Engineer: The target is high-potential iron-sulfur protein: MKKLFENFRNFINEVKNLVCPPATQDLELNTKNRDAAVQAEHIQYGPLNVDEPGDYWQNIAQAWNTTEEAARKSLCGNCVAFDISPRMKECMPGETSDKDGELGYCWMHHFKCHSARSCRTWAKGGPINKDSKSEEWQSKSPFGKKDDLKEA

The starting minibinder is: MEELIAEMREARREIRKKYPNYKDRIKAYEALMERFADNAESLAPEFPSFEDFIDALIKALMKIFGFGDDDDDYYYQ

Predicted complex (target, then binder):
Amino acid sequence: MKKLFENFRNFINEVKNLVCPPATQDLELNTKNRDAAVQAEHIQYGPLNVDEPGDYWQNIAQAWNTTEEAARKSLCGNCVAFDISPRMKECMPGETSDKDGELGYCWMHHFKCHSARSCRTWAKGGPINKDSKSEEWQSKSPFGKKDDLKEA
Amino acid sequence: MEELIAEMREARREIRKKYPNYKDRIKAYEALMERFADNAESLAPEFPSFEDFIDALIKALMKIFGFGDDDDDYYYQ
């Protein structure tokens, strides 16, 4: 029992020492960054309605010079920058899952992405599901370690 | 043990919903840990030794709070 409570206390200390990306803590900032990613031609985060994507996947496939079938396999949920690590999940409030997938933090565009969506900057190698990898991304990001940006 | 883990994960989910700011969750996590330990105590006879029981509880704790996935290097197994 003593060993069990020592492990729990270590977890509590880790939570106390988290430095969470601003967009995980500020809904307006998250929405601003998401809307910017939706509107930016070189990003095109979407589809916003996963069930009714319209021509989204056709457009992404054309941009990648590939088939629509192949494009649909490149989702935020498997993107190299998509962070669902235990530490990042602790940063995010409330429910992070729904019937279609889950939210994760995107280190490329700095907002909470849905795993069933995609964007033009998708890259192979994710998700980030280890705290060590999450910390590596955070150390390189302007929004992850910028304690010197106290206003940001 | 699996039923207990599922119950505790649901309770953690409710804590995250009630306290959107992660720093406000600490007291609730402490209460959840006490509840986990109390409810798990009756499972001790199901294990070959007390040490095996405690190791199982530590693994369960990691599953409930999600931080043990990094330490589970299943690529080595």

Analyst: All structures and binding effects here are computed estimates that only experiments could confirm.

Engineer: True or false: isoleucine in place of the binder's Leu57 changes predicted binding very little.

Analyst: False; it deteriorates. Leu57, in the third helix, rests against target Leu4. Isoleucine branches nearer the backbone and may fit less well, but its contacts are uncertain. The starting design remains the incumbent, the best so far and the basis for the next candidate.

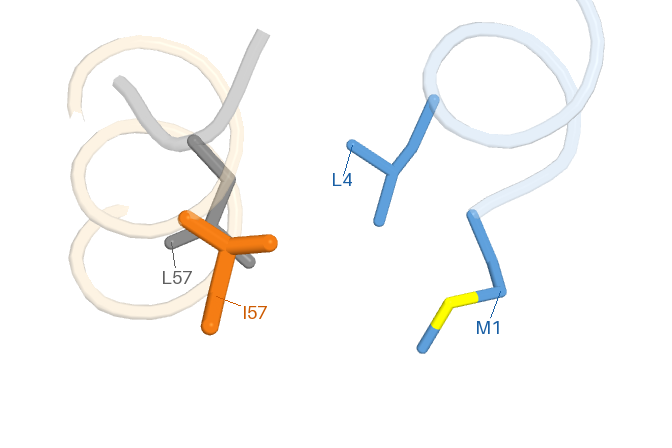
Isoleucine (orange) in place of binder Leu57 (gray), with target Met1 and Leu4 (blue). Here and below, any dashes link polar atoms that lie close in one sampled model; the text goes by what most predictions agree on, which may be fewer bonds.

Engineer: Good or bad for binding: arginine in place of Met33 and leucine in place of Phe67?

Analyst: Bad, the predictions say. Met33, in the second helix, touches target Leu4, Phe5 and Phe8, while loop residue Phe67 meets target Phe11. No reliable pose emerges. A charge in that oily patch could be costly, though neither swap is isolated here.

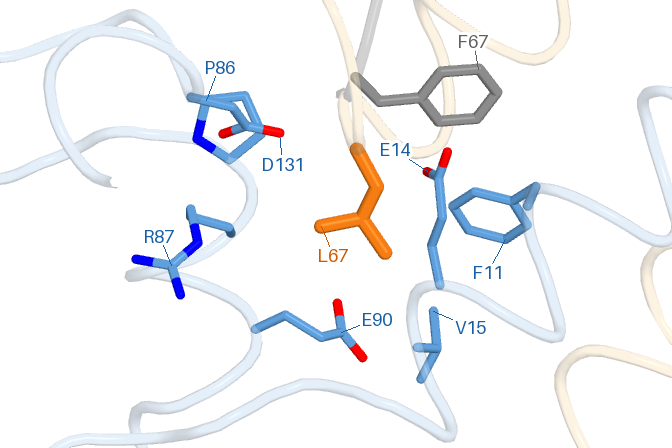
Leucine in place of binder Phe67, with target Phe11, Glu14 and Glu90.

Engineer: Rate methionine in place of Arg16, proline in place of Ile26 and threonine in place of Glu30.

Analyst: Very harmful, by prediction. Arg16, in the first helix, hydrogen-bonds to the target backbone at Lys89, Met92 and Gly94. In the second, Ile26 covers target Ile12, Val15 and Lys16, and Glu30 touches target Phe8. The new arrangement is unclear, but methionine cannot make arginine's side-chain bonds, and proline may distort the helix.

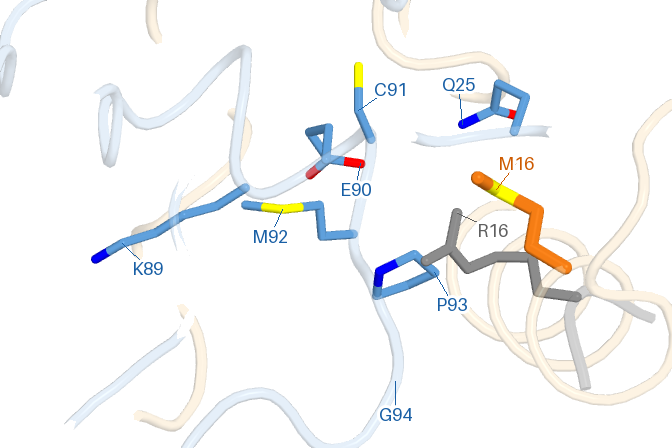
Methionine in place of binder Arg16, with target Lys89, Met92 and Gly94.

Engineer: True or false: tyrosine in place of Phe65 makes little difference.

Analyst: False; modelled binding weakens. This loop phenylalanine lies against target Phe8 and Phe11. Tyrosine cannot be placed with confidence, but its hydroxyl may lack a partner among those rings.

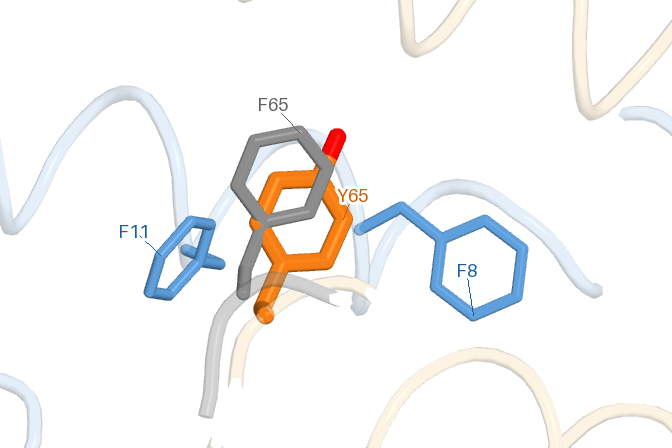
Tyrosine in place of binder Phe65, with target Phe8 and Phe11.

Engineer: Good or bad: valine in place of Tyr22?

Analyst: Good for predicted binding, so this becomes the incumbent. Tyr22, in the second helix, touches target Leu18, Cys20 and Gln25 and hydrogen-bonds to the Leu18 backbone. Valine keeps the Cys20 contact and bonds to Gln25 through its own backbone. The smaller residue may let the binder settle differently: its Arg12, Tyr29 and Phe67 gain packing, although Arg16 and Met33 lose some contacts.

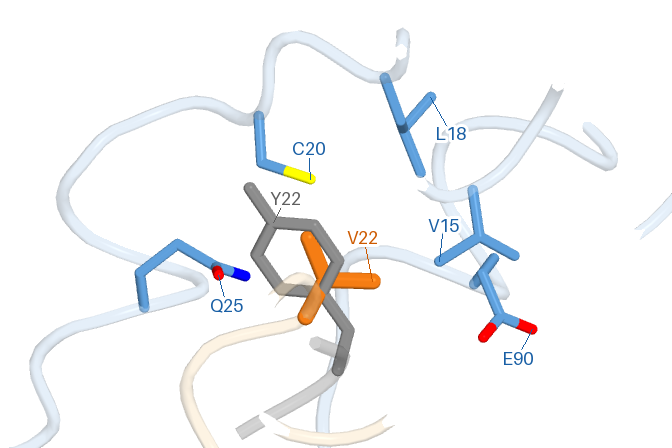
Valine in place of binder Tyr22, with target Leu18, Cys20 and Gln25.

Engineer: Rate phenylalanine in place of Met33 together with histidine in place of Leu61.

Analyst: Beneficial, as modelled, and both carry forward. In the incumbent, Met33 reaches only target Phe8, whereas phenylalanine also covers Leu4 and Phe5. In the third helix, Leu61 meets only target Leu4; histidine adds Asn7, Phe8 and a hydrogen bond to the Phe8 backbone. Rings plausibly suit this aromatic surface, but the credit belongs to the pair.

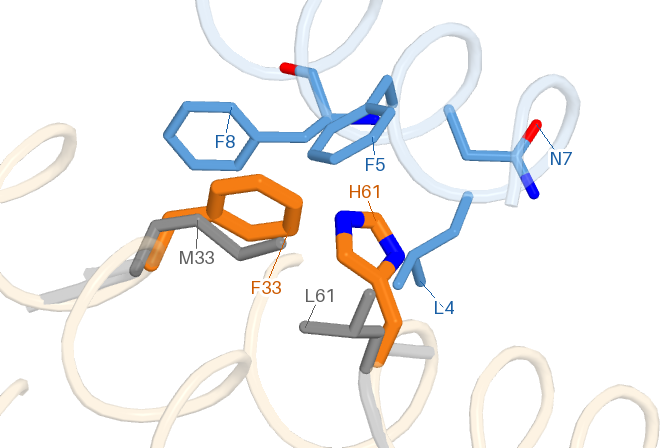
Histidine and phenylalanine in place of binder Leu61 and Met33, with target Leu4, Phe5, Asn7 and Phe8.

Engineer: True or false: leucine in place of Phe67, alone, changes binding very little.

Analyst: True, by prediction, so the incumbent stays. Phenylalanine spans target Phe11, Glu14, Val15, Leu18, Pro86, Arg87 and Glu90. Leucine retains just Phe11 and Glu14, suggesting that the wider reach is dispensable.

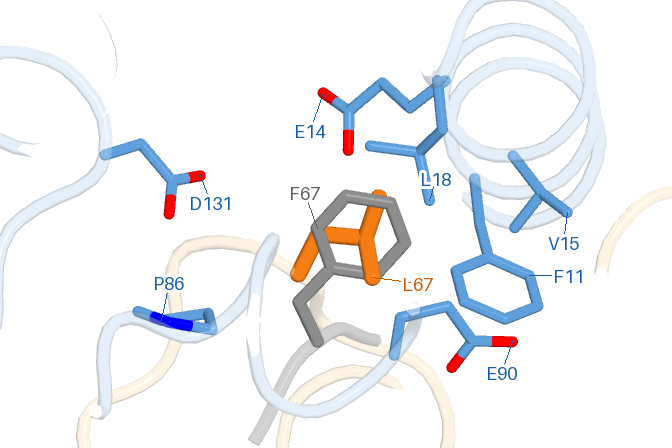
Leucine in place of binder Phe67, with target Phe11, Glu14 and Leu18.

Engineer: Good or bad: arginine in place of Leu57?

Analyst: Very bad for expected binding. The candidate has no dependable pose to inspect, but a long, charged side chain is presumably a poor substitute for leucine against the target's nonpolar Leu4.

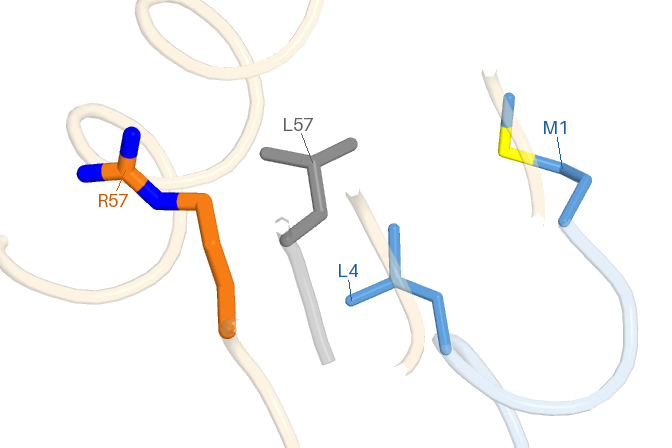
Arginine in place of binder Leu57, with target Met1 and Leu4.

Engineer: Rate tyrosine in place of Val22 plus methionine in place of Phe33.

Analyst: Strongly harmful, the predictions suggest. Tyrosine regains its bond to target Leu18, and methionine still touches target Leu4, Phe5 and Phe8. However, binder His61 loses its bond to the Phe8 backbone, hinting that this bond depends on the surrounding fit.

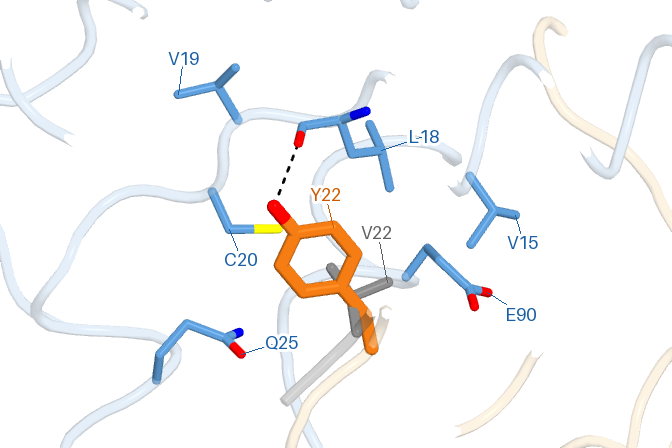
Tyrosine in place of binder Val22, with target Leu18, Cys20 and Gln25.

Engineer: True or false: valine in place of Asn21 leaves binding much the same.

Analyst: True, as computed, and the swap is not kept. Either residue in this loop only grazes target Gln25, so there is probably little to gain or lose.

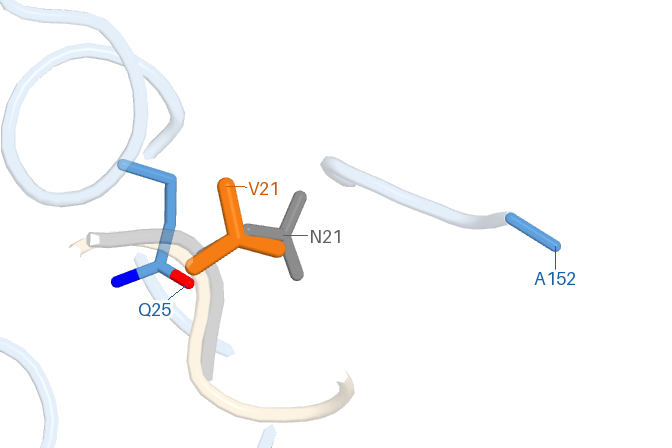
Valine in place of binder Asn21, with target Gln25 and Ala152.

Engineer: Good or bad: tryptophan in place of Arg12 and arginine in place of Tyr76?

Analyst: Bad, by a large predicted margin. Arg12, in the first helix, touches target Phe11 and forms a salt bridge with Glu90, while Tyr76 in the binder's tail has no lasting contact. Losing the bridge is a plausible cause, but the swaps come together and the new pose is uncertain.

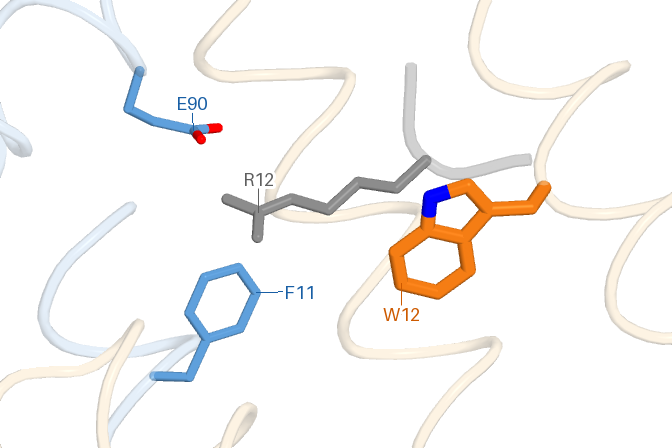
Tryptophan in place of binder Arg12, overlaid on the earlier design's pose, with target Phe11 and Glu90.

Engineer: Rate asparagine in place of Ile58.

Analyst: Beneficial in the predictions, giving a new incumbent. Ile58, in the third helix, leans on target Lys3; asparagine merely brushes Lys3, Leu4 and Asn7. Elsewhere, binder Val22 picks up target Cys91, and binder Tyr29 picks up target Ile12. A polar residue may suit this edge, though the local contacts don't explain the gain.

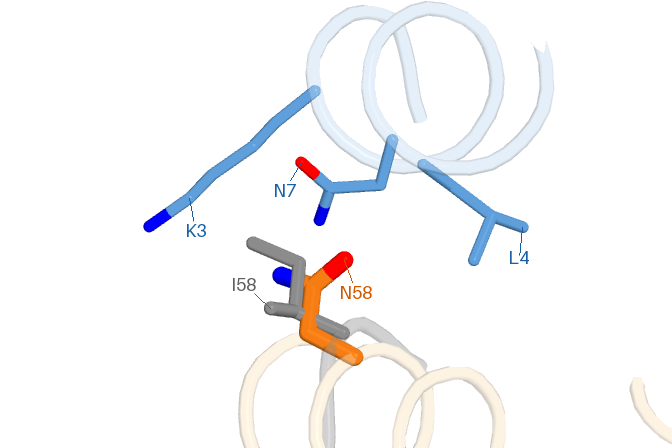
Asparagine in place of binder Ile58, with target Lys3, Leu4 and Asn7.

Engineer: True or false: glutamate in place of Ile54, leucine in place of Phe67 and serine in place of Asp71 together change little.

Analyst: False; predicted binding improves, and all three join the incumbent. In the third helix, Glu54 trades packing against target Met1 for a hydrogen bond to its backbone. Leu67 touches target Phe11, Glu14, Pro86 and Glu90, giving up Val15 and Leu18. Position 71 has no stable partner either way. Binder Arg16 also regains its bonds to target Lys89 and Met92 and forms a salt bridge with Glu90. No single swap can claim the improvement.

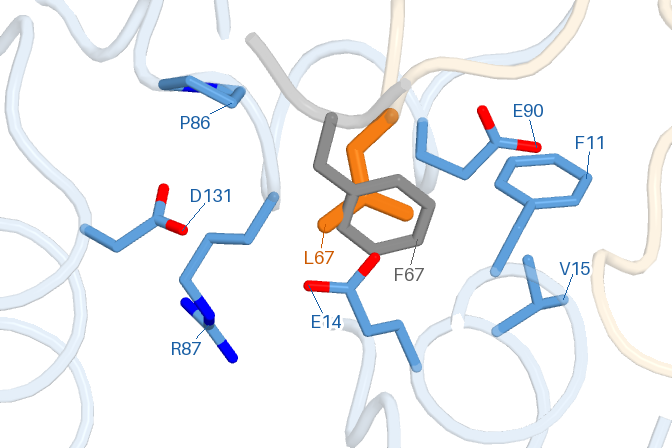
Leucine in place of binder Phe67, with target Phe11, Glu14, Pro86 and Glu90.

Engineer: Good or bad: valine in place of His61, phenylalanine in place of Leu67 and arginine in place of Tyr75?

Analyst: Bad, as modelled. Valine keeps histidine's packing partners but lacks its bond to the target's Phe8 backbone, and binder Arg16 loses its bridge to target Glu90. Those losses may outweigh phenylalanine's broader reach. Position 75 stays unengaged.

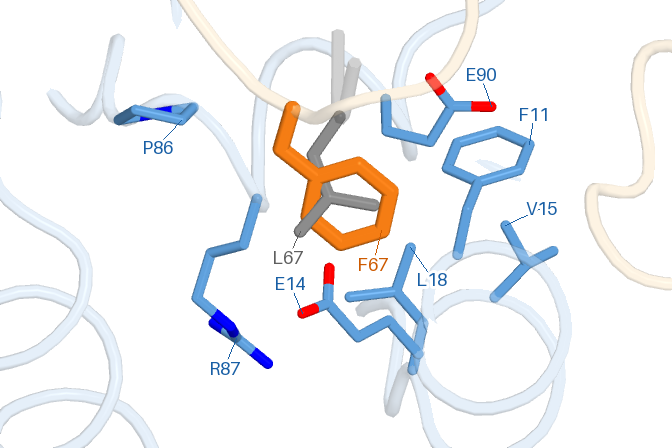
Phenylalanine in place of binder Leu67, with target Phe11, Val15 and Leu18.

Engineer: Rate phenylalanine in place of Glu54 with glutamine in place of Asp70.

Analyst: Neutral for predicted binding, so neither is kept. Phenylalanine exchanges the hydrogen bond to target Met1 for packing. In the binder's tail, Gln70 drops the bond to target Thr96, but binder Asp69 takes it up, perhaps compensating.

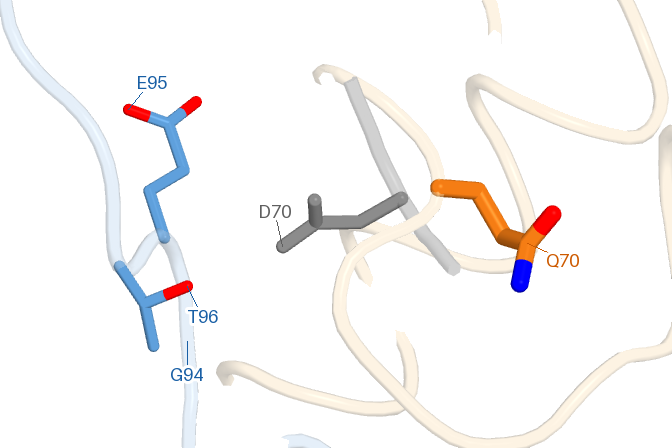
Glutamine in place of binder Asp70, with target Gly94, Glu95 and Thr96.

Engineer: True or false: methionine in place of Phe33, leucine in place of His61 and phenylalanine in place of Leu67 hardly affect binding.

Analyst: False; computed binding deteriorates sharply. Methionine keeps the same partners and phenylalanine reaches farther, but Leu61 retains only target Leu4, losing Asn7, Phe8 and the backbone bond. The bridge from binder Arg16 to target Glu90 also goes. This is consistent with His61 mattering, without isolating it.

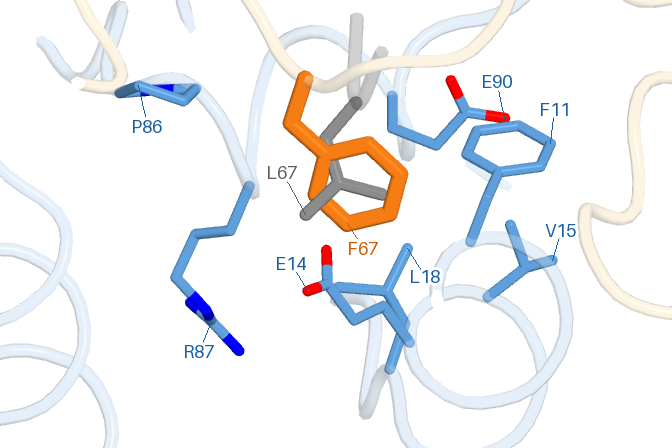
Phenylalanine in place of binder Leu67, with target Phe11, Pro86 and Glu90.

Engineer: Good or bad: lysine in place of Arg25, arginine in place of Leu67 and histidine in place of Tyr75?

Analyst: Very bad, by prediction. Lysine, in the second helix, preserves arginine's salt bridge and hydrogen bond to target Glu90, and position 75 remains free. Arg67 leaves target Phe11 and forms salt bridges with Glu14 and Asp131. The binder shifts, and its Arg16 loses bonds to target Lys89, Glu90 and Gly94. The new charge pairs apparently cannot repay those losses.

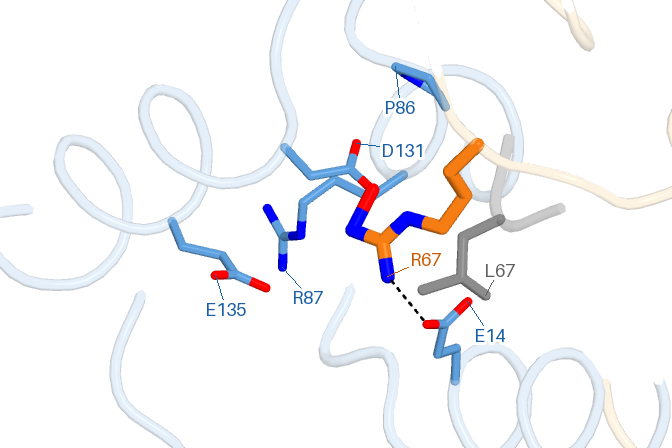
Arginine in place of binder Leu67, with the old binder overlaid on the new pose, beside target Glu14 and Asp131.

Engineer: Rate proline in place of Val22.

Analyst: Harmful to expected binding. Valine touches target Cys20 and Gln25, whereas proline meets Leu18 and Glu90 instead. The backbone bond to Gln25 disappears, possibly because proline has no amide hydrogen, and binder Arg16 loses bonds to target Glu90 and Gly94.

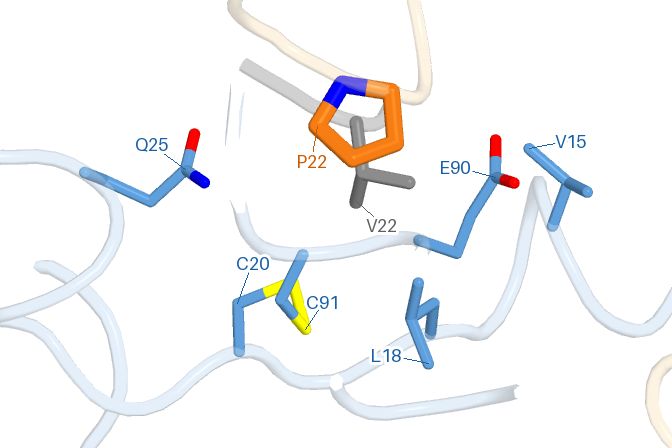
Proline in place of binder Val22, with target Leu18, Cys20, Gln25 and Glu90.

Engineer: True or false: arginine in place of Ile26 changes binding very little.

Analyst: False; modelled binding worsens. Of target Ile12, Val15 and Lys16, arginine keeps only Ile12. The binder moves, and its Arg16 loses bonds, although its Arg13 gains a salt bridge to target Glu95. A compact hydrophobic residue seems a better match here.

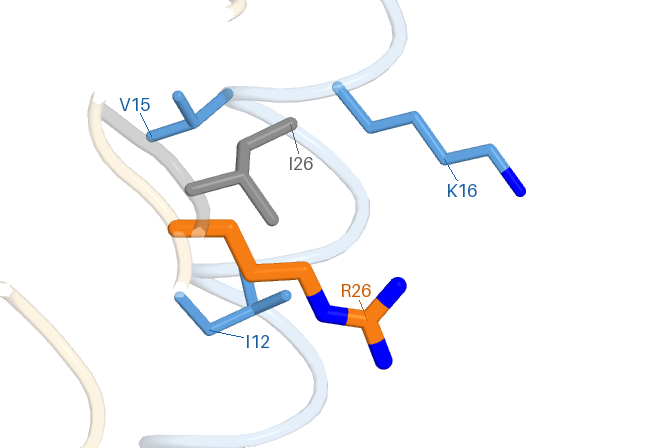
Arginine in place of binder Ile26, with target Ile12, Val15 and Lys16.

Engineer: Which design comes out best?

Analyst: The incumbent carrying Val22, Phe33, Glu54, Asn58, His61, Leu67 and Ser71. It has a confidently modelled interface and is predicted to bind far better than the start.

Its sequence is: MEELIAEMREARREIRKKYPNVKDRIKAYEALFERFADNAESLAPEFPSFEDFEDALNKAHMKIFGLGDDSDDYYYQ

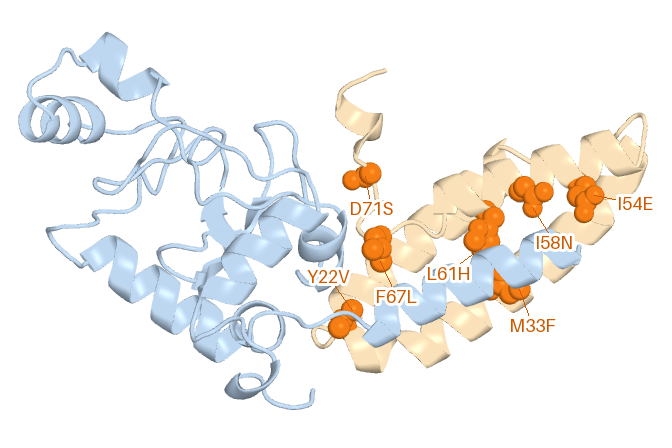
The final complex, with the target pale blue, the binder pale orange and side chains that differ from the start as orange spheres.

Engineer: What does this target want from a binder?

Analyst: The predictions favor hydrophobic cover along the target helix bearing Leu4, Phe5, Phe8, Phe11, Ile12 and Val15. The binder supplies aliphatic Ile26, Leu57 and Leu67 and aromatic Tyr29, Phe33 and Phe65, while His61 combines packing with a hydrogen bond to the target backbone.

They also favor positive side chains around target Glu90, supplied by binder Arg12, Arg16 and Arg25, with Arg16 also bonding to the nearby target backbone. Binder position 22 does best with a small residue that has a free backbone amide, and 58 with polar asparagine. Positions 21, 54 and 70 appear more tolerant.

The predictions argue against arginine at binder positions 26 and 57, and probably at 33 and 67, even when it brings new salt bridges. They also disfavor proline at 22 and seemingly mild swaps in the hydrophobic patch, such as isoleucine at 57 or tyrosine at 65.